Designing a minibinder for a Corynebacterium HNH endonuclease

The target is an HNH endonuclease from Corynebacterium, possibly a single domain of it: MKRCTKCGETKGVDGFYRNRSKRDGLSTHCKECDRAFSSAYKEAHWEERCAKQRAYYEDHREELRAYNRDRRALFGEPTTERWREITAKHATRRGRWSEAEDAHLAASTDRVGDDALALSRTYASVERRIARLRRSCVALARDAHRR

The starting binder is: QTPEELVAQFTGDPETIRKIAKQLRFVKRHEKHNPKLRTDLRGDLLYMLPDATIEQVEEMFDAVQ

All structures and binding outcomes here come from computation, and none has been measured.

Binder residue M48, in helix 3, rests against the target's L74 and F75. Would you rate the substitution M48Y as positive, negative or null for predicted affinity?

Prediction: Null, most likely. Tyrosine touches the same hydrophobic residues, so its ring seems to add little. The starting binder remains the working design, the best so far, on which each variant is built.

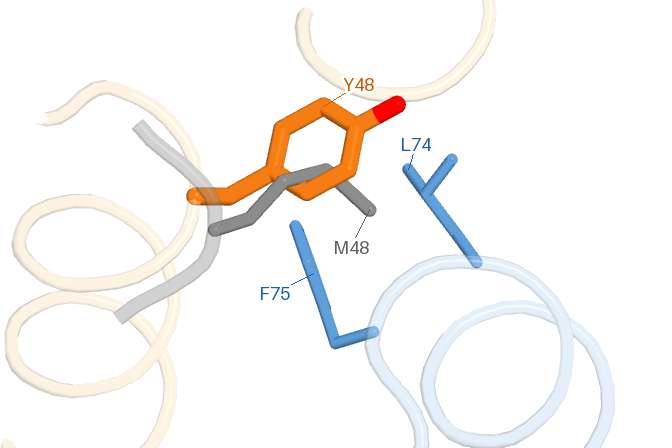
M48Y beside target L74 and F75, with the old side chain in gray, the new one in orange and target residues in blue. Throughout, dashed lines are the polar contacts of just the one model drawn; some don't hold up in repeat predictions, and the text doesn't count them.

Binder D44, also in helix 3, forms a salt bridge with target R71 and touches F75. True or false: with D44K, the binder is predicted to bind less well than the working design.

Prediction: True, and by a large margin. Lysine still touches F75, but brings a positive charge close to target R71 and R111. Trading attraction for repulsion probably explains the loss, even though binder D40 picks up a salt bridge with R71. D44 stays.

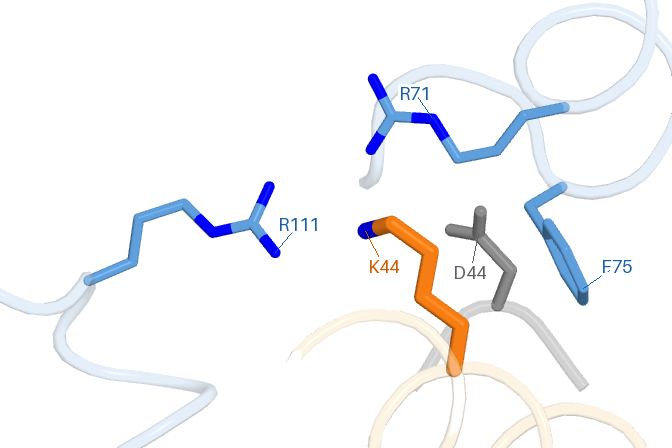
D44K with target R71, F75 and R111.

Return to binder M48, which lies on target L74 and F75. Is the M48F variant worse in predicted binding than the working design?

Prediction: No, it is about equivalent. Phenylalanine keeps the contact with F75, while both this position and binder K19 lose touch with L74. Those L74 contacts appear dispensable, and the methionine is kept.

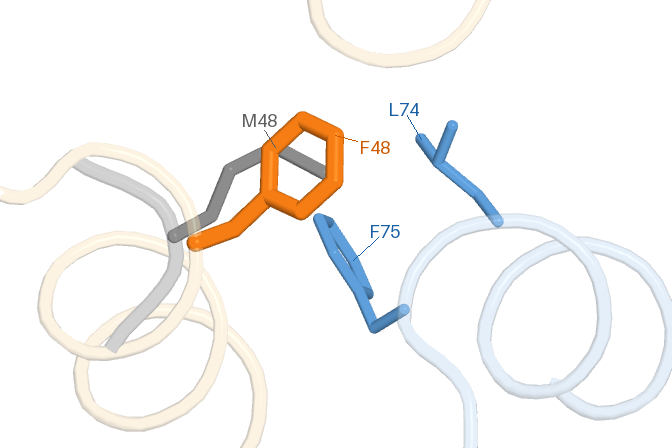
M48F with target L74 and F75.

Suppose M48V puts a short, branched side chain in place of the methionine on target L74 and F75. Can you tell whether the modelled binder becomes less sticky?

Prediction: No, it is about as sticky. Valine reaches only F75, and binder K36 loses its hydrogen bond to the backbone of target T109. Every residue tried at 48 touches F75, which may be all the position needs. M48 stays.

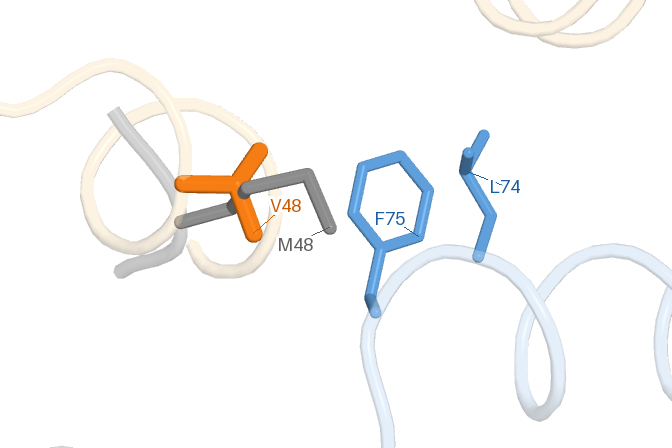
M48V with target L74 and F75.

Binder I54, in helix 4, leans on target H90. Does I54P strengthen or weaken the predicted complex?

Prediction: It does neither. Proline still meets H90. It often disrupts helices, but is probably tolerated here because it falls near the start of one. The working design is unchanged.

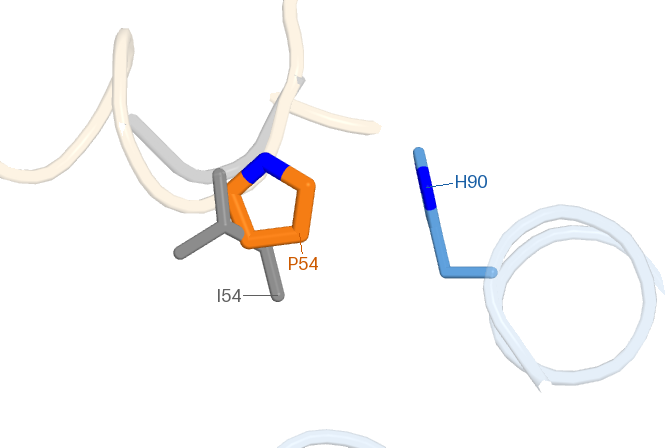
I54P with target H90.

Binder A21, in helix 2, has no lasting contact with the target. Is A21V positive, negative or null for predicted affinity?

Prediction: Null, most likely. Valine does not engage the target either, so its extra bulk presumably has nothing to bind. A21 is kept.

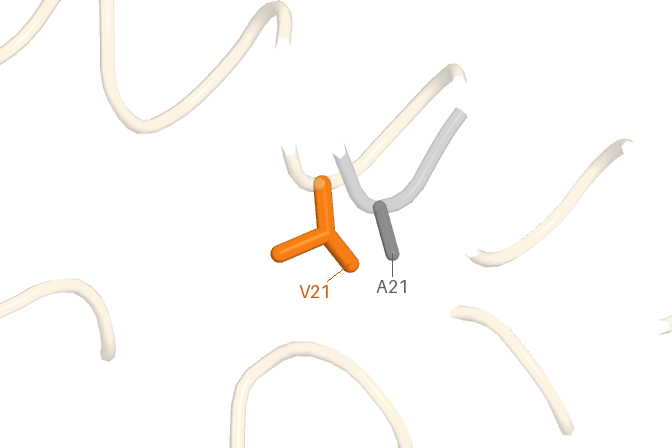
A21V, with no target residue near enough to draw.

Binder Q23, in helix 2, sits against target Y67 and R71. True or false: Q23F lowers predicted binding relative to the working design.

Prediction: False; it binds better now. Phenylalanine keeps those neighbors and extends to target D70, L74 and F75. Binder L37 gains contact with target L64 and binder D44 settles against R71, while binder V27 leaves Y67. The ring probably covers this largely hydrophobic stretch of helix better than a polar amide can. Q23F joins the working design.

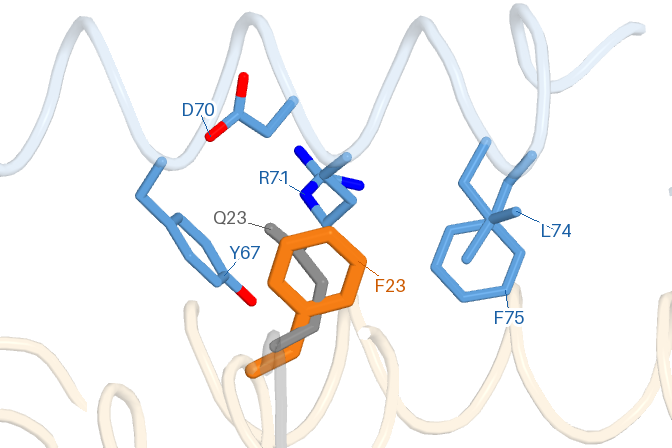
Q23F with target Y67, D70, R71, L74 and F75.

Binder I54 still rests on target H90. Is the I54V variant expected to be worse at binding than the working design?

Prediction: No, it is roughly equivalent. Valine, one carbon smaller, maintains the contact. As with proline, a compact nonpolar side chain seems sufficient. I54 stays.

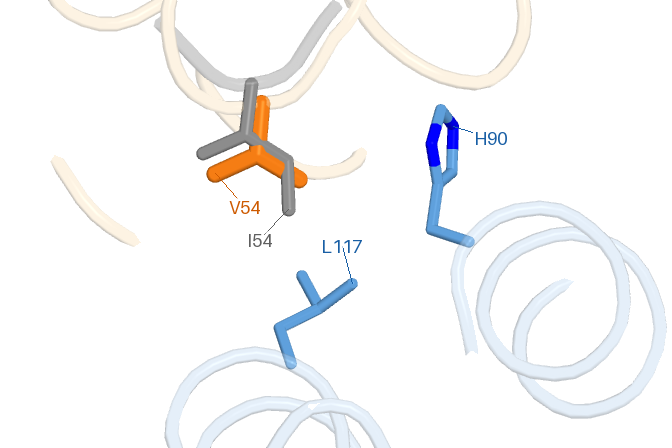
I54V with target H90 and L117.

Binder P50, in the loop after helix 3, hydrogen bonds through its backbone to target K89. With P50N, would you say the modelled binder becomes less sticky?

Prediction: No, it is about equally sticky. Asparagine preserves the backbone bond and adds a side-chain bond to K89, and binder T39 touches target D114. A hydrogen bond to lysine may gain little when water can serve as well. P50 is retained.

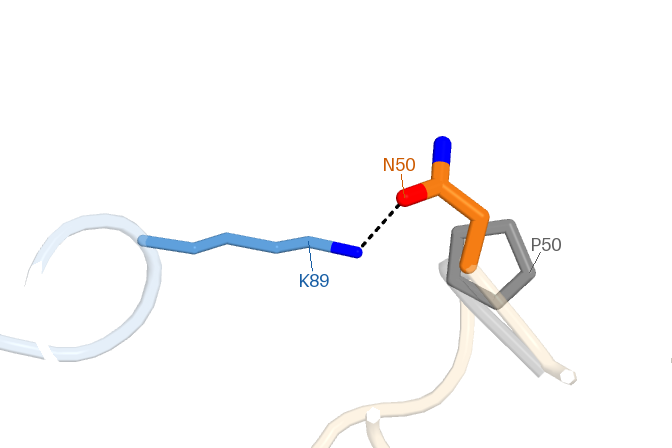
P50N with target K89.

Binder Y47, in helix 3, lies against target R82 and I86. Does Y47E strengthen or weaken the computed complex?

Prediction: It weakens it. Glutamate keeps both contacts, reaches target P78, and forms a salt bridge and a backbone hydrogen bond with R82. However, binder D44 no longer presses on target R71, and binder L46 leaves I86. A charge among partly nonpolar neighbors may cost more than the salt bridge returns. Y47E is dropped.

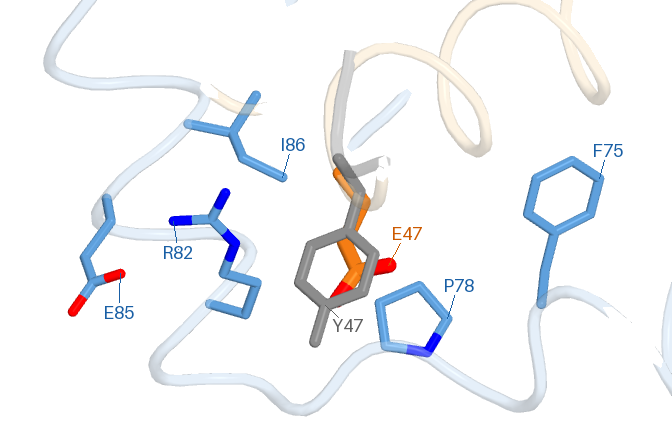
Y47E with target F75, P78, R82, E85 and I86.

Binder H30, in helix 2, hydrogen bonds to target Y56 and nestles against Y56 and H60. How would you rate H30T for predicted affinity: positive, negative or null?

Prediction: Negative, most likely. Threonine makes no stable contact with the target, and binder V27 replaces binder L37 on target Y67. The shorter side chain probably cannot reach the rings that histidine meets. H30 stays.

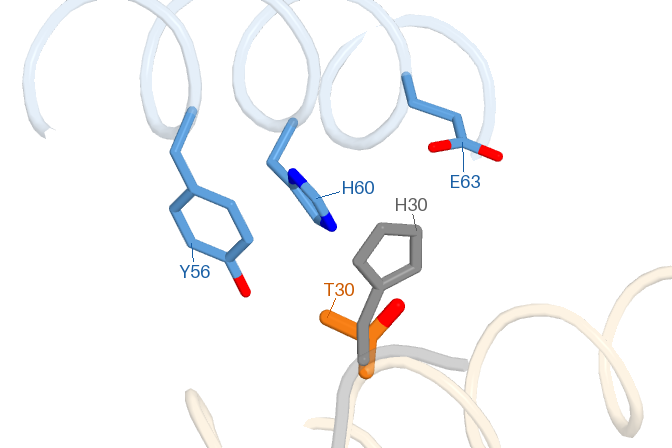
H30T with target Y56, H60 and E63.

Binder A52, in the loop before helix 4, only grazes target H90. True or false: with A52I, predicted binding falls below that of the working design.

Prediction: False; it binds about as well. Isoleucine merely brushes target K89 and H90, apparently too lightly for its hydrophobic surface to matter. A52 is kept.

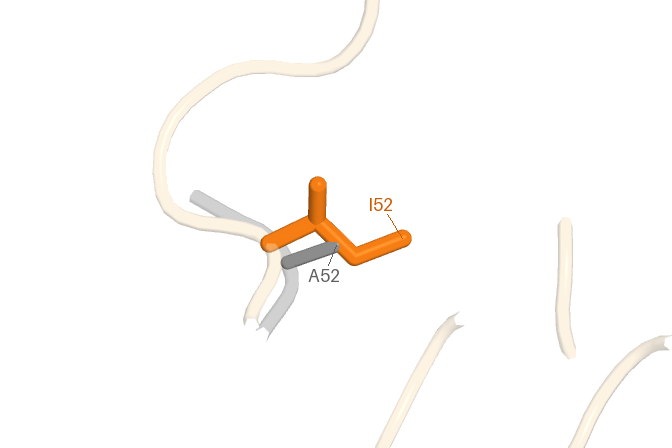
A52I, with no target residue near enough to draw.

Binder F23 covers target Y67, D70, R71, L74 and F75. Is the F23W variant worse in predicted binding than the working design?

Prediction: Yes, it is worse. Tryptophan touches the same residues and hydrogen bonds to D70, which also gains a salt bridge with binder K19. But binder L41 and L45 come away from target F75, and binder D44 stops pressing on R71. The larger ring probably crowds helix 3 away from the target. F23 stays.

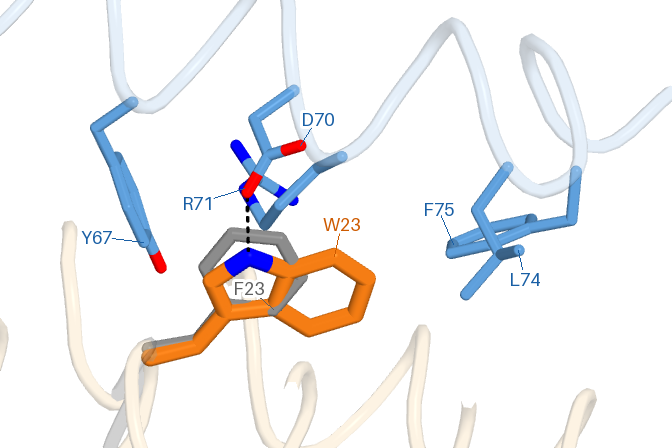
F23W with target Y67, D70, R71, L74 and F75.

Binder T16, in helix 2, makes only a glancing contact with target L74. Can you tell whether T16A leaves the modelled binder less sticky?

Prediction: No, it is about as sticky. Alanine has no lasting contact with the target, which suggests that the threonine contributes little. The working design keeps T16.

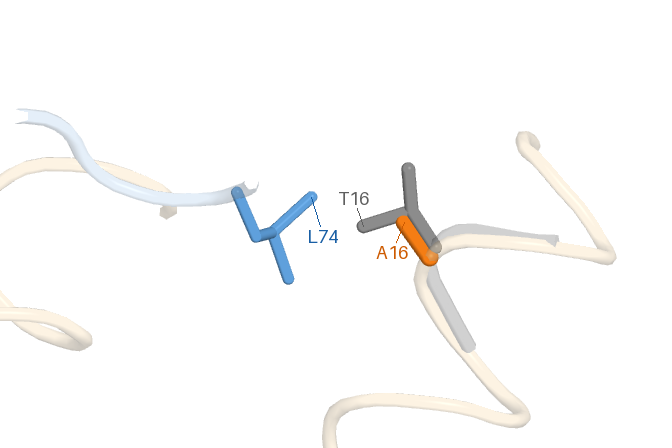
T16A with target L74.

Consider binder A52 again, just skimming target H90. Does A52Q strengthen or weaken the predicted complex?

Prediction: It does neither. Glutamine also only skims H90. Elsewhere, binder T39 meets target D114 and binder D40 moves away from that like charge, with no evident benefit. Position 52 seems too peripheral for either a polar or a nonpolar replacement to count, and alanine remains.

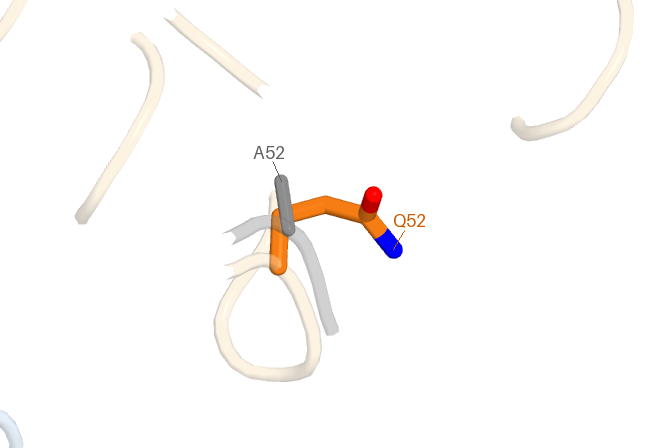
A52Q, with no target residue near enough to draw.

Binder Y47 touches target R82 and I86, and Y47F removes its hydroxyl. Is that positive, negative or null for predicted affinity?

Prediction: Negative, most likely. Phenylalanine adds contacts with target P78 and W83, and binder D40 gains a backbone hydrogen bond to target R111. Meanwhile binder D44 loses its salt bridge with R82 and its close fit against R71. A wholly nonpolar ring may sit poorly beside the arginine, though the contacts do not settle the cause. Y47F is dropped.

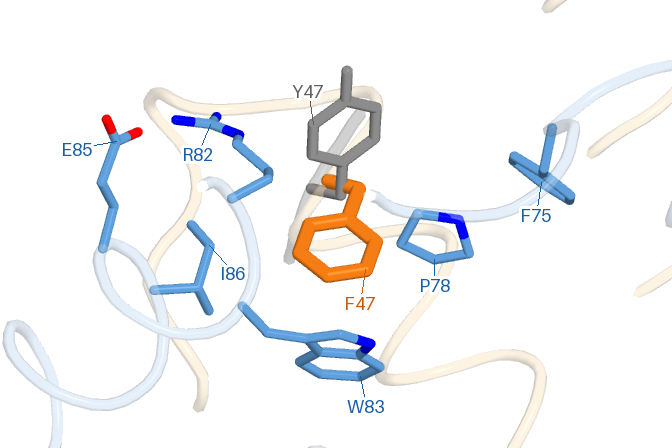
Y47F with target F75, P78, R82, W83, E85 and I86.

Binder N34, in the loop between helices 2 and 3, touches target Y57. True or false: with N34E, the binder is expected to bind less well than the working design.

Prediction: False; it is expected to bind better. Glutamate lies against target Y56 instead, and binder D40 is no longer close to the like charge of target D114. That relief also came with A52Q, without a gain, and no new salt bridge appears, so the contacts leave the improvement largely unexplained. N34E is carried forward.

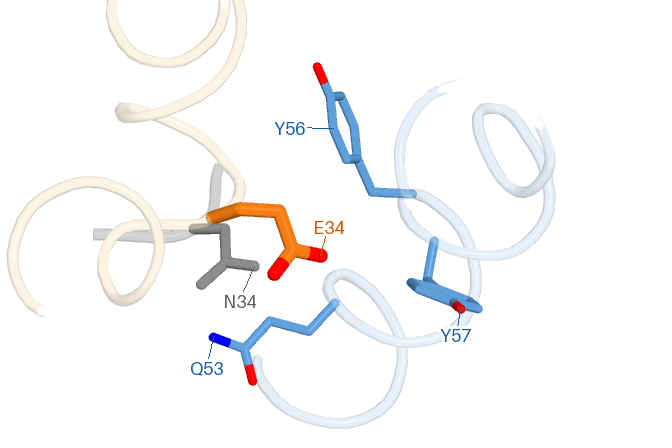
N34E with target Q53, Y56 and Y57.

Binder Y47 still sits on target R82 and I86. Is the Y47N variant predicted to be worse at binding than the working design?

Prediction: No, it is better. Asparagine leaves I86, touches target P78, R82 and W83, and forms a backbone hydrogen bond with R82. Binder K36 gains a salt bridge with target D110, while the bridges from binder D40 to target R111 and from binder R42 to target D114 are lost.

Glutamate makes that backbone bond too, and phenylalanine also reaches W83, so neither contact alone explains the gain. A small, polar, uncharged side chain may simply fit best here. Y47N enters the working design.

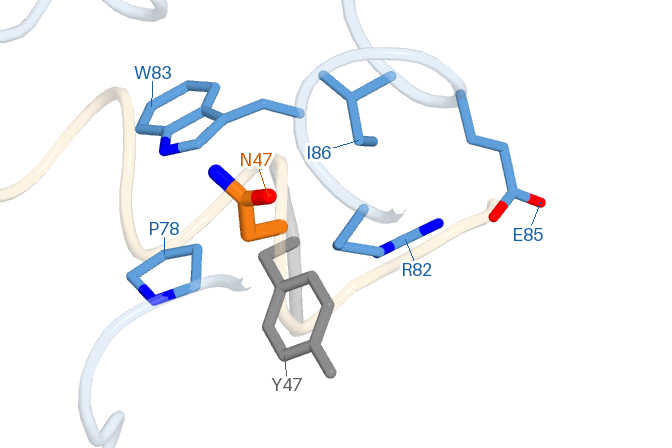
Y47N with target P78, R82, W83, E85 and I86.

Binder F26, in helix 2, rests on target E63, L64 and Y67. With F26L, would you say the modelled binder becomes less sticky?

Prediction: No, it is about equally sticky. Leucine gives up L64 but holds E63 and Y67. Binder R29 forms a salt bridge with E63, binder H30 also touches it, and binder I20 reaches target F75, perhaps making up for the lost ring. F26 stays.

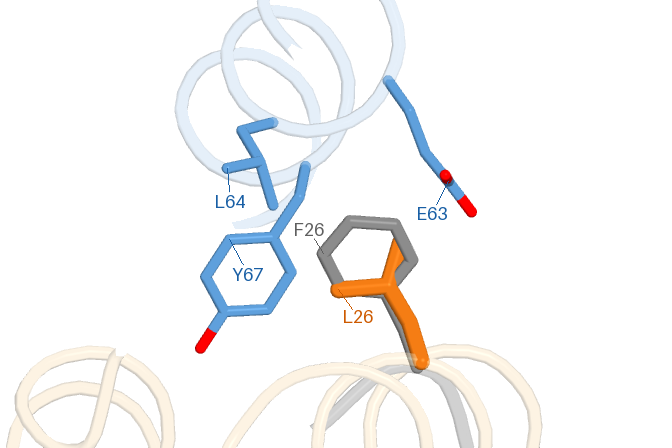
F26L with target E63, L64 and Y67.

The best design overall carries Q23F, N34E and Y47N. It is predicted to bind far better than the starting binder, and its interface is modelled with confidence.

Its sequence is: QTPEELVAQFTGDPETIRKIAKFLRFVKRHEKHEPKLRTDLRGDLLNMLPDATIEQVEEMFDAVQ

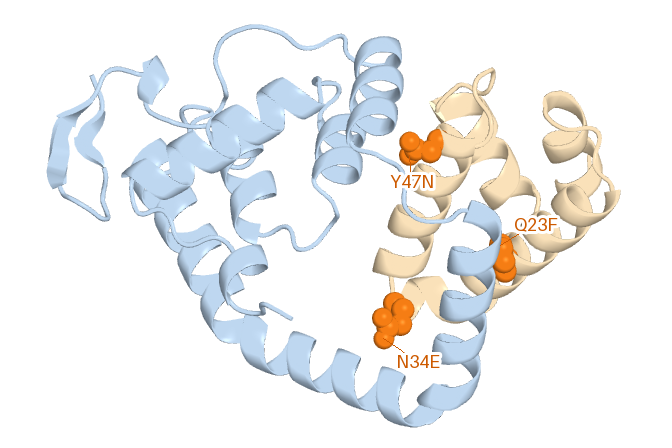
The final complex, with the target in pale blue, the binder in pale orange and the side chains that differ from the start as orange spheres.

What does this target want from a binder? The predictions favor hydrophobic cover along the target helix bearing L64, Y67, L74 and F75. Binder position 23 is central, and phenylalanine suits it better than glutamine or the bulkier tryptophan. Binder L37, L41 and L45 extend that cover, while position 26 accepts phenylalanine or leucine and position 48 accepts methionine, tyrosine, phenylalanine or valine.

Around this patch, the predictions favor aspartate at binder position 44, facing target R71 and R111, and histidine at 30, reaching target Y56 and H60. They also favor glutamate at 34, beside target Y56, and asparagine at 47, against target P78, R82 and W83, although the reasons for these are less certain.

Above all, the predictions argue against a positive charge at binder position 44. They also disfavor threonine at 30 and glutamate or phenylalanine at 47. The substitutions tried at 16, 21, 50, 52 and 54 make little computed difference. A new hydrogen bond or salt bridge does not guarantee better predicted binding, so check what each substitution does to the contacts around it.